Biochemist: The target is a bacterial FdxN element excision controlling factor protein: MDTSATYRNIIKQILLKYAQLRPSHGEIRLDVVFDEIRDRYALMQVGWDQGRRIRGNLIYITMQNEKIYIEYDGIEQGITKELILAGIPEQQIILAFLPEPLPALT
The starting design is an 83-residue minibinder: MSKLKRKIAAAVKAGSIEELRELAEEYRKKSGNAGDFLEFAVEFLEEAKKEGKKVTLEDVIEKARNSDNSVADFANPLLFFDQ

Here is the predicted structure of the unmutated complex.
Amino acid sequence: MDTSATYRNIIKQILLKYAQLRPSHGEIRLDVVFDEIRDRYALMQVGWDQGRRIRGNLIYITMQNEKIYIEYDGIEQGITKELILAGIPEQQIILAFLPEPLPALT
Amino acid sequence: MSKLKRKIAAAVKAGSIEELRELAEEYRKKSGNAGDFLEFAVEFLEEAKKEGKKVTLEDVIEKARNSDNSVADFANPLLFFDQ
Repeated sequence: MDTSATYRNIIKQILLKYAQLRPSHGEIRLDVVFDEIRDRYALMQVGWDQGRRIRGNLIYITMQNEKIYIEYDGIEQGITKELILAGIPEQQIILAFLPEPLPALT
Repeated sequence: MSKLKRKIAAAVKAGSIEELRELAEEYRKKSGNAGDFLEFAVEFLEEAKKEGKKVTLEDVIEKARNSDNSVADFANPLLFFDQ
């Protein structure tokens, strides 16, 4: 498995883990959306809470040239440390949500 | 209640814009959307103080949920995953 395939598997497994979370209230599900051809990986929130429609993005990650771009990170502590612990080098992770994208910091 | 949610609630209850700004600085590089929400909360609290109003974290969240950007997308998880 080449480097890109390894990174894809890491990203997918982490997002699938988050997709198993169950909220304490509301009828909300967490859906993964994977495009492995274009390397687009999303975790979406969708459902209802007391008549209010909930739909939004929790995590959006893209990959290009073995670099991992965190486009949207709605996890309180961020997802970067989990990616590093799973084996993605810190310098390959780019915080794309910053005005000037920077390599991730631990 | 999540650790961040407790800190925001305490800062809002205290009316402490400085505590919210410190949190925003801390979270800017961890979770950009948390940082965006915290800056929104600073602005909300500043306006409330100008009007002499006391507000709660729930007021901030409700206003944030009606936004159409990363602020709204972060505000909903504060409700759902905070048991």
How does it sit?

Structural biologist: The structures and effects we discuss are computed predictions, plausible but not confirmed by measurement. The binder's fifth helix lies against the target's strands, with Phe80 against target Ile28, Asp49 and Ile54, and neighbouring Phe81 against target Leu21, Pro23 and Leu30. Binder Ser31 hydrogen-bonds to the backbone of target Asp73 and Ile75, while binder Glu62 and Arg65 form salt bridges with target Arg52 and Asp49, respectively. This design is our reference until a mutant improves on it.

Biochemist: What does E62Y do in the fourth helix?

Structural biologist: Predicted affinity falls. Tyrosine lacks the negative charge that pairs with target Arg52, a likely cause, though the mutant cannot be placed reliably on the target.

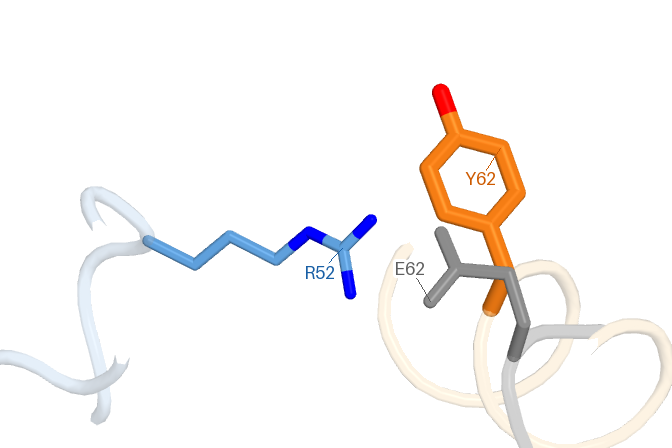
E62Y beside target Arg52, with the old side chain gray, the new one orange and target residues blue. These views use one predicted model apiece and draw its polar contacts as dashes; the description keeps to bonds found in a majority of the models.

Biochemist: And L79I, in the fifth helix?

Structural biologist: Predicted affinity holds steady. Leucine only grazes target Ser24, His25 and Asp49. The similarly hydrophobic isoleucine rests against His25 without evident benefit, so leucine stays.

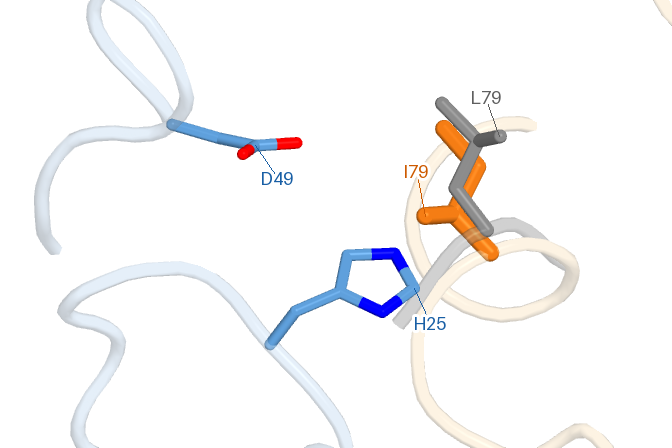
L79I with target His25 and Asp49.

Biochemist: What about the loop substitution S31G?

Structural biologist: The modelled interaction gets weaker, and no dependable pose emerges. Glycine removes the hydroxyl that bonds to the target backbone and makes the loop more flexible; either could contribute.

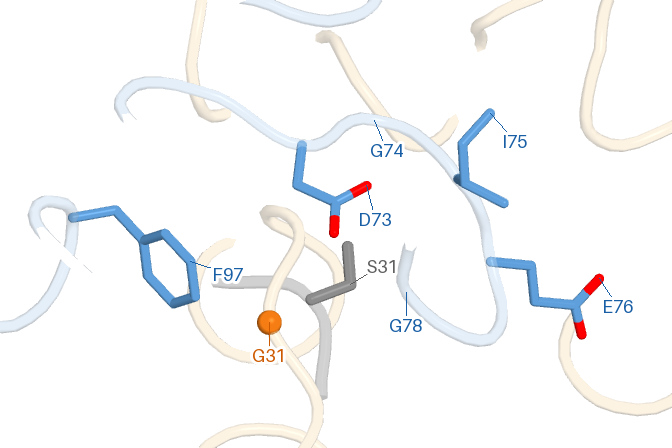
S31G near target Asp73, Gly74 and Ile75.

Biochemist: How does S31K/N66W fare?

Structural biologist: Predicted affinity falls, with the binder's placement uncertain. Long, charged lysine replaces the hydrogen-bonding serine, and bulky tryptophan replaces a fourth-helix asparagine that brushes target Arg52. Their effects cannot be separated.

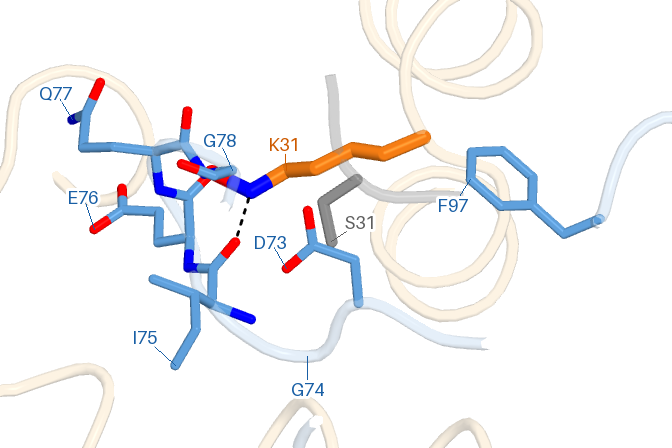
S31K near target Asp73, Ile75 and Gln77.

Biochemist: And L4Y/F80R?

Structural biologist: This pair weakens the modelled interaction. In the reference, binder Leu4 in the first helix touches target Glu76, and binder Phe80 meets the target's isoleucines. Arginine may suit that greasy surface poorly, but the new contacts are uncertain and tyrosine could share the blame.

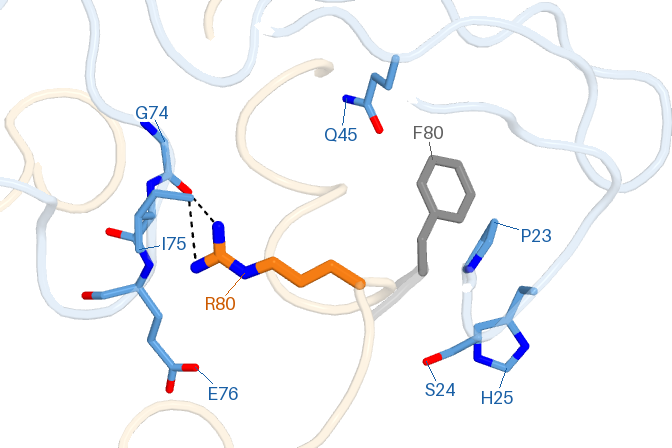
F80R with target Pro23, Ser24, His25 and Gln45.

Biochemist: What happens with D73N in the binder's fifth helix?

Structural biologist: Predicted affinity is about the same. The aspartate touches target Gly56 and Tyr72, and its backbone bonds to target Gln45. Asparagine instead hydrogen-bonds to target Tyr72 and the Asn57 backbone. The charge seems dispensable, but the substitution is not kept.

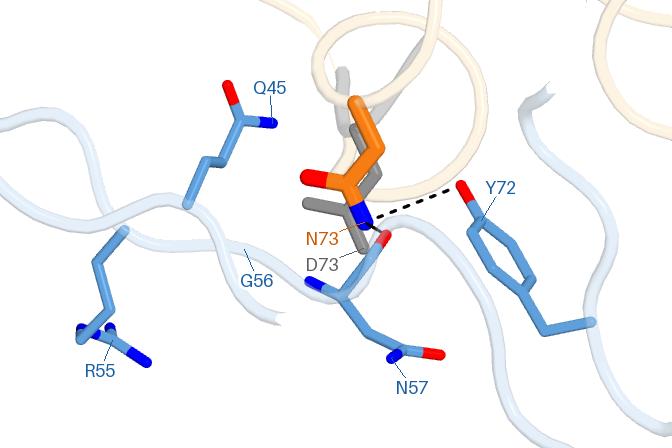
D73N among target Gln45, Gly56, Asn57 and Tyr72.

Biochemist: And D68S?

Structural biologist: The modelled interaction is essentially unchanged. Neither residue makes lasting contact with the target from this loop position, and the reference stands.

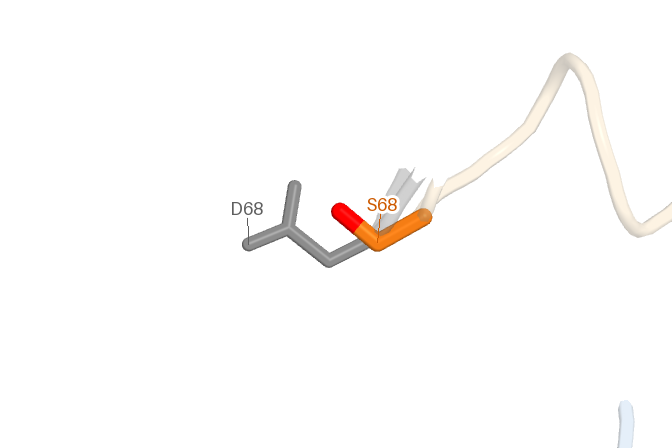
D68S, with no target residue close enough to draw.

Biochemist: What comes of E62F/F80D?

Structural biologist: Predicted affinity falls, and the mutant has no trustworthy pose. Phenylalanine cannot keep the salt bridge to target Arg52, while aspartate brings charge where a ring met target Ile28, Ile54 and the acidic Asp49. Both changes are plausibly costly.

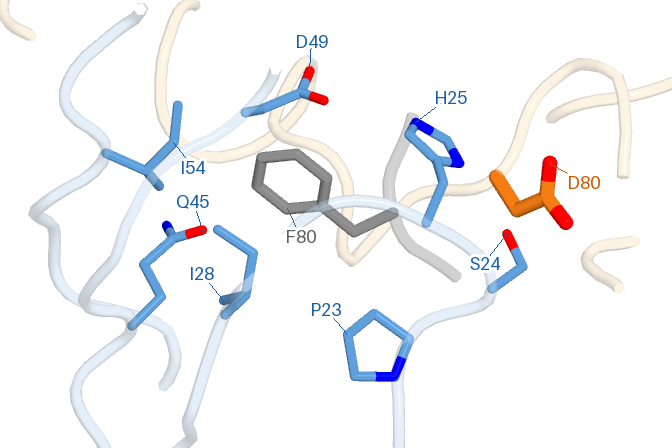
F80D laid onto the earlier design's pose, near target Ile28, Asp49 and Ile54.

Biochemist: And S70V/F80I, both in the fifth helix?

Structural biologist: There is no real change in predicted affinity, so neither is kept. Binder Ser70 bonds through its backbone to target Tyr72, which valine only skims. Isoleucine preserves the phenylalanine's contacts, including backbone bonding to target Ser24, and adds target Pro23. Position 80 may therefore need hydrophobic bulk more than a ring.

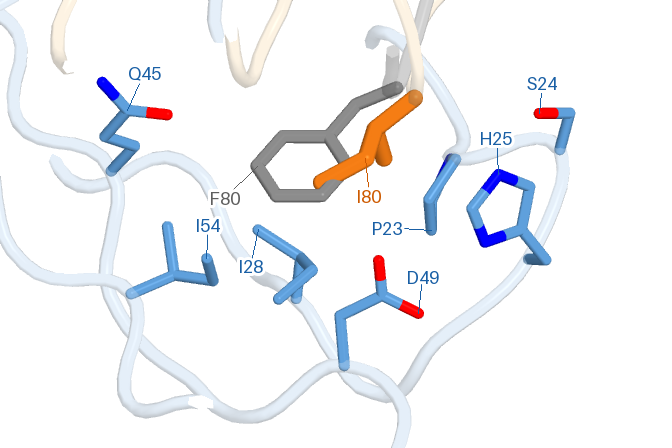
F80I among target Pro23, Ser24, Ile28 and Ile54.

Biochemist: What does D36E/L57F do?

Structural biologist: Predicted affinity rises, and this mutant becomes the reference. These positions, in the third and fourth helices, have no persistent target contact before or after. Elsewhere, binder Leu78 and Gln83 now lean on target Glu76, with Gln83 also bonding to its backbone. The effect may be indirect, through the binder's own packing, and neither substitution can be credited alone.

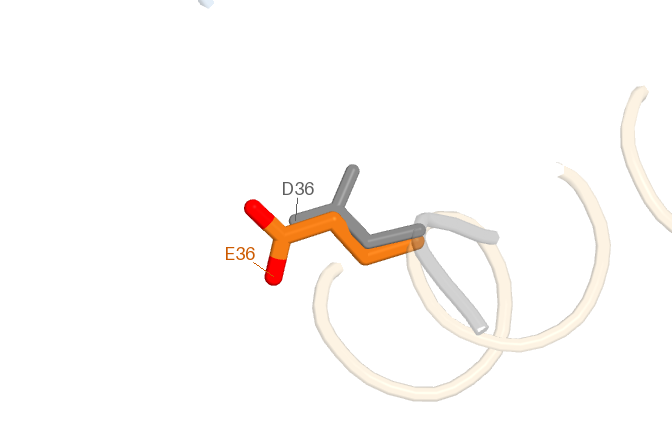
D36E, with no target residue within drawing range.

Biochemist: How about N33E in the third helix?

Structural biologist: The modelled interaction stays level. Glutamate keeps the contacts with target Asp73 and Gly74 and adds target Tyr72. The hydrogen bond to Asp73 runs between backbones, which may explain the tolerance. Asparagine remains.

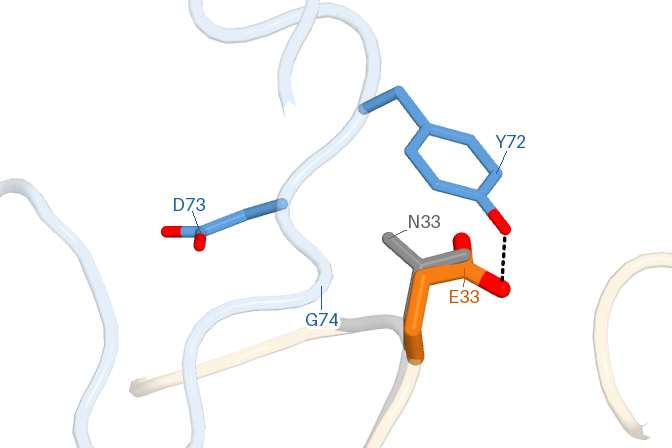
N33E beside target Tyr72, Asp73 and Gly74.

Biochemist: And E62K/F81R?

Structural biologist: Predicted affinity falls. The binder shifts, and neither new residue holds a target contact. Gone are the salt bridges to target Arg52 and Asp49, and the ring's packing against target Leu21, Arg22, Pro23 and Leu30. Lysine may repel Arg52, and arginine probably suits that largely nonpolar patch poorly.

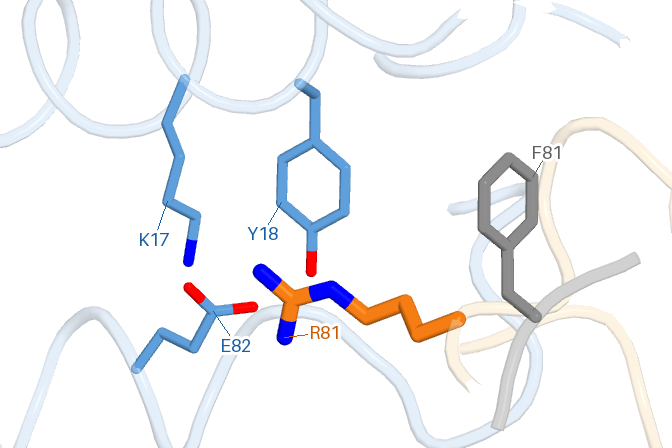
F81R with the old binder laid onto the new pose, near target Lys17, Tyr18 and Glu82.

Biochemist: What about S31F/L78K?

Structural biologist: The modelled interaction gets much weaker, leaving no reliable pose. Phenylalanine may crowd the target backbone where serine bonded, while lysine replaces the fifth-helix leucine lying against target Glu76. Offering that glutamate an opposite charge does not rescue the pair.

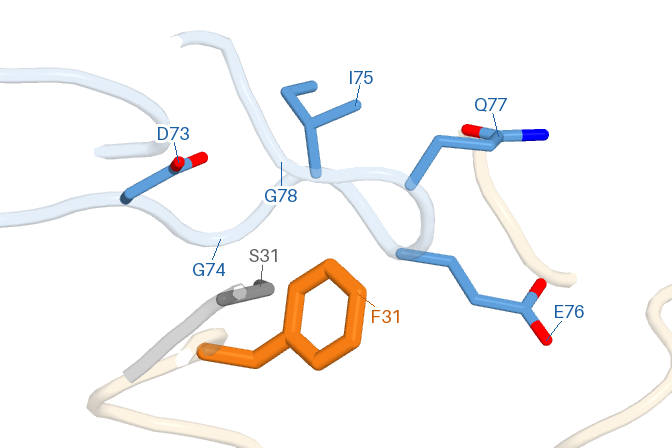
S31F near target Asp73, Ile75 and Glu76.

Biochemist: And P77M, in the fifth helix?

Structural biologist: Predicted affinity rises sharply, making this the reference. Proline touches target Gln45 and Leu58, and methionine retains Leu58. Binder Leu79 gains contact with target His25, while binder Tyr27 loses target Glu76. Those contacts hardly explain so large a gain. Perhaps a flexible hydrophobic chain fits better, or removing proline relaxes the helix.

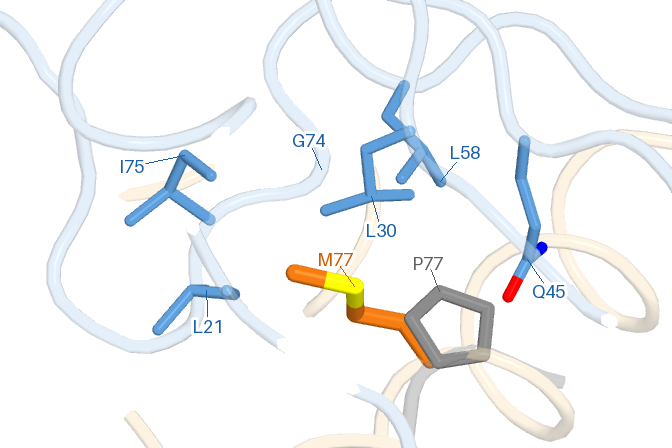
P77M among target Leu21, Leu30, Gln45 and Leu58.

Biochemist: What does N76V do next door?

Structural biologist: Predicted affinity scarcely moves. Valine keeps asparagine's contact with target Ile54 and adds target Gln45. Hydrogen bonds appear elsewhere, but binder Leu79 and Phe80 lose target His25 and Ile54, respectively. The changes may cancel, and valine is not adopted.

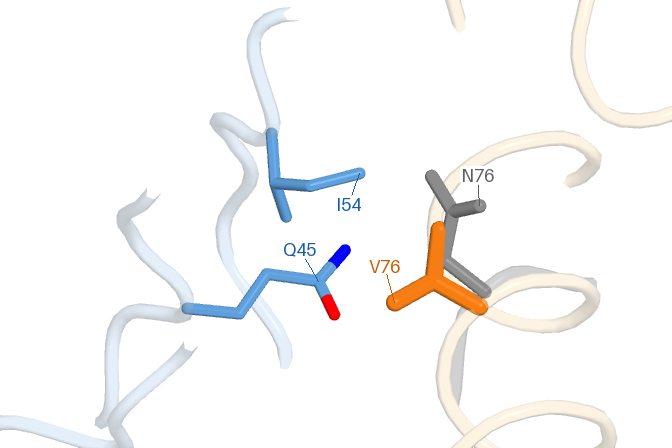
N76V with target Gln45 and Ile54.

Biochemist: How does S31N fare?

Structural biologist: The modelled interaction gets stronger, and the reference now carries this substitution too. Asparagine gives up serine's bonds to the target backbone and sits against target Leu95. Nearby, binder Lys30 gains a hydrogen bond to target Gln77, binder Asn33 gains one to the target Asp73 backbone, and binder Tyr27 regains target Glu76, although some other packing is lost. Serine's own bonds thus appear replaceable when a compact polar residue lets the loop resettle.

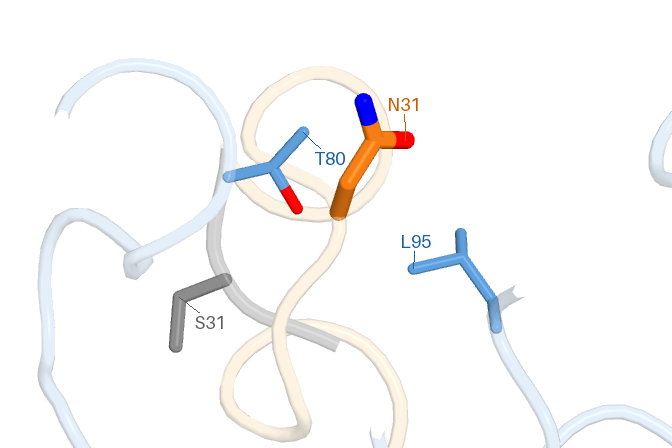
S31N with the old binder laid onto the new pose, near target Thr80 and Leu95.

Biochemist: And F81Y, in the binder's tail?

Structural biologist: Predicted affinity is much as before, so phenylalanine stays. Tyrosine still covers target Leu21, Arg22, Pro23 and Leu30, trading target Ile28 for Gln45, which loses its bond to the binder's Asp73 backbone. The shared ring seems to be what counts.

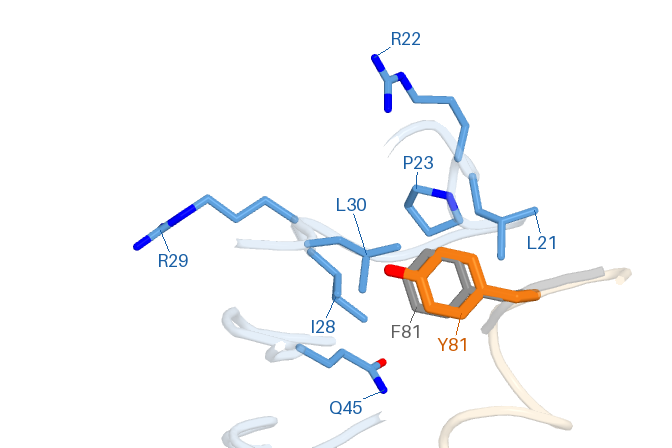
F81Y among target Leu21, Pro23, Leu30 and Gln45.

Biochemist: What about D73N/M77Y?

Structural biologist: Predicted affinity falls steeply. Tyrosine keeps methionine's contact with target Leu58, exchanges target Glu76 for Ile75, and bonds through its backbone to target Gln45. Asparagine hydrogen-bonds to target Tyr72, but binder Tyr27 loses target Glu76 and Gln77. Since D73N alone is neutral in the starting design, the rigid, bulky tyrosine is the likelier cause, though it is not isolated here.

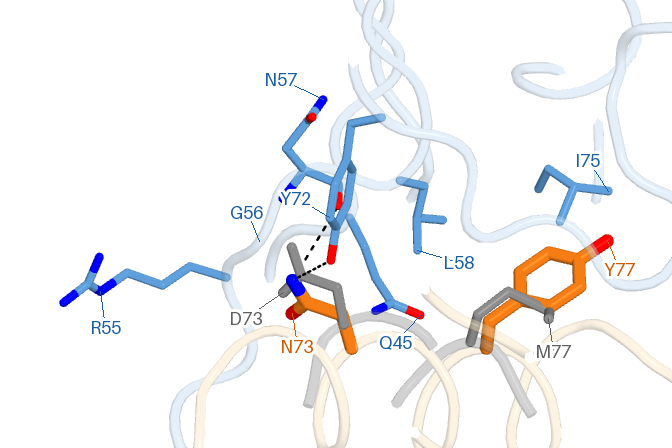
D73N/M77Y with target Gln45, Asn57, Leu58, Tyr72 and Ile75.

Biochemist: Which design is best overall?

Structural biologist: The one carrying S31N/D36E/L57F/P77M, with a confidently modelled interface and predicted affinity far above the start: MSKLKRKIAAAVKAGSIEELRELAEEYRKKNGNAGEFLEFAVEFLEEAKKEGKKVTFEDVIEKARNSDNSVADFANMLLFFDQ

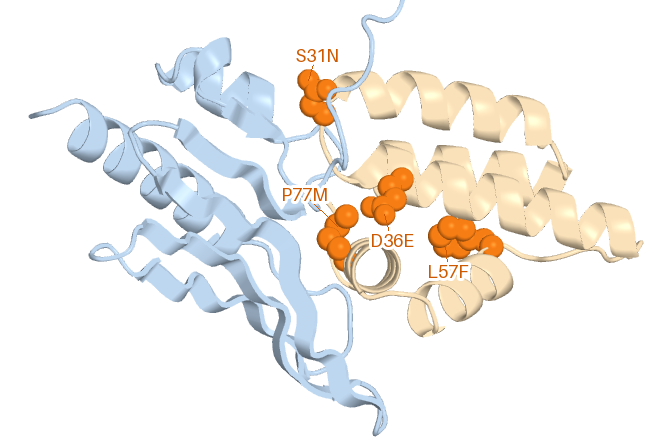
The final complex, with the target pale blue, the binder pale orange and the S31N/D36E/L57F/P77M side chains as orange spheres.

Biochemist: So what does this target want from a binder?

Structural biologist: The predictions favor a hydrophobic face on the binder's fifth helix and tail: methionine at 77 against target Leu58, phenylalanine or perhaps isoleucine at 80 against target Ile28 and Ile54, and an aromatic ring at 81 over target Leu21, Pro23 and Leu30. Around that face, they favor glutamate at 62 to pair with target Arg52, and a compact polar residue at 31, preferably asparagine, with its neighbours hydrogen-bonding to target Asp73 and Gln77. Binder Glu36 and Phe57 are favored as a pair, despite lying outside the interface.

They argue against giving up the acid at 62 or putting glycine at 31. With less certainty, because the evidence comes from paired substitutions, they also discourage large side chains at 31, charges at 80 or 81, and tyrosine at 77.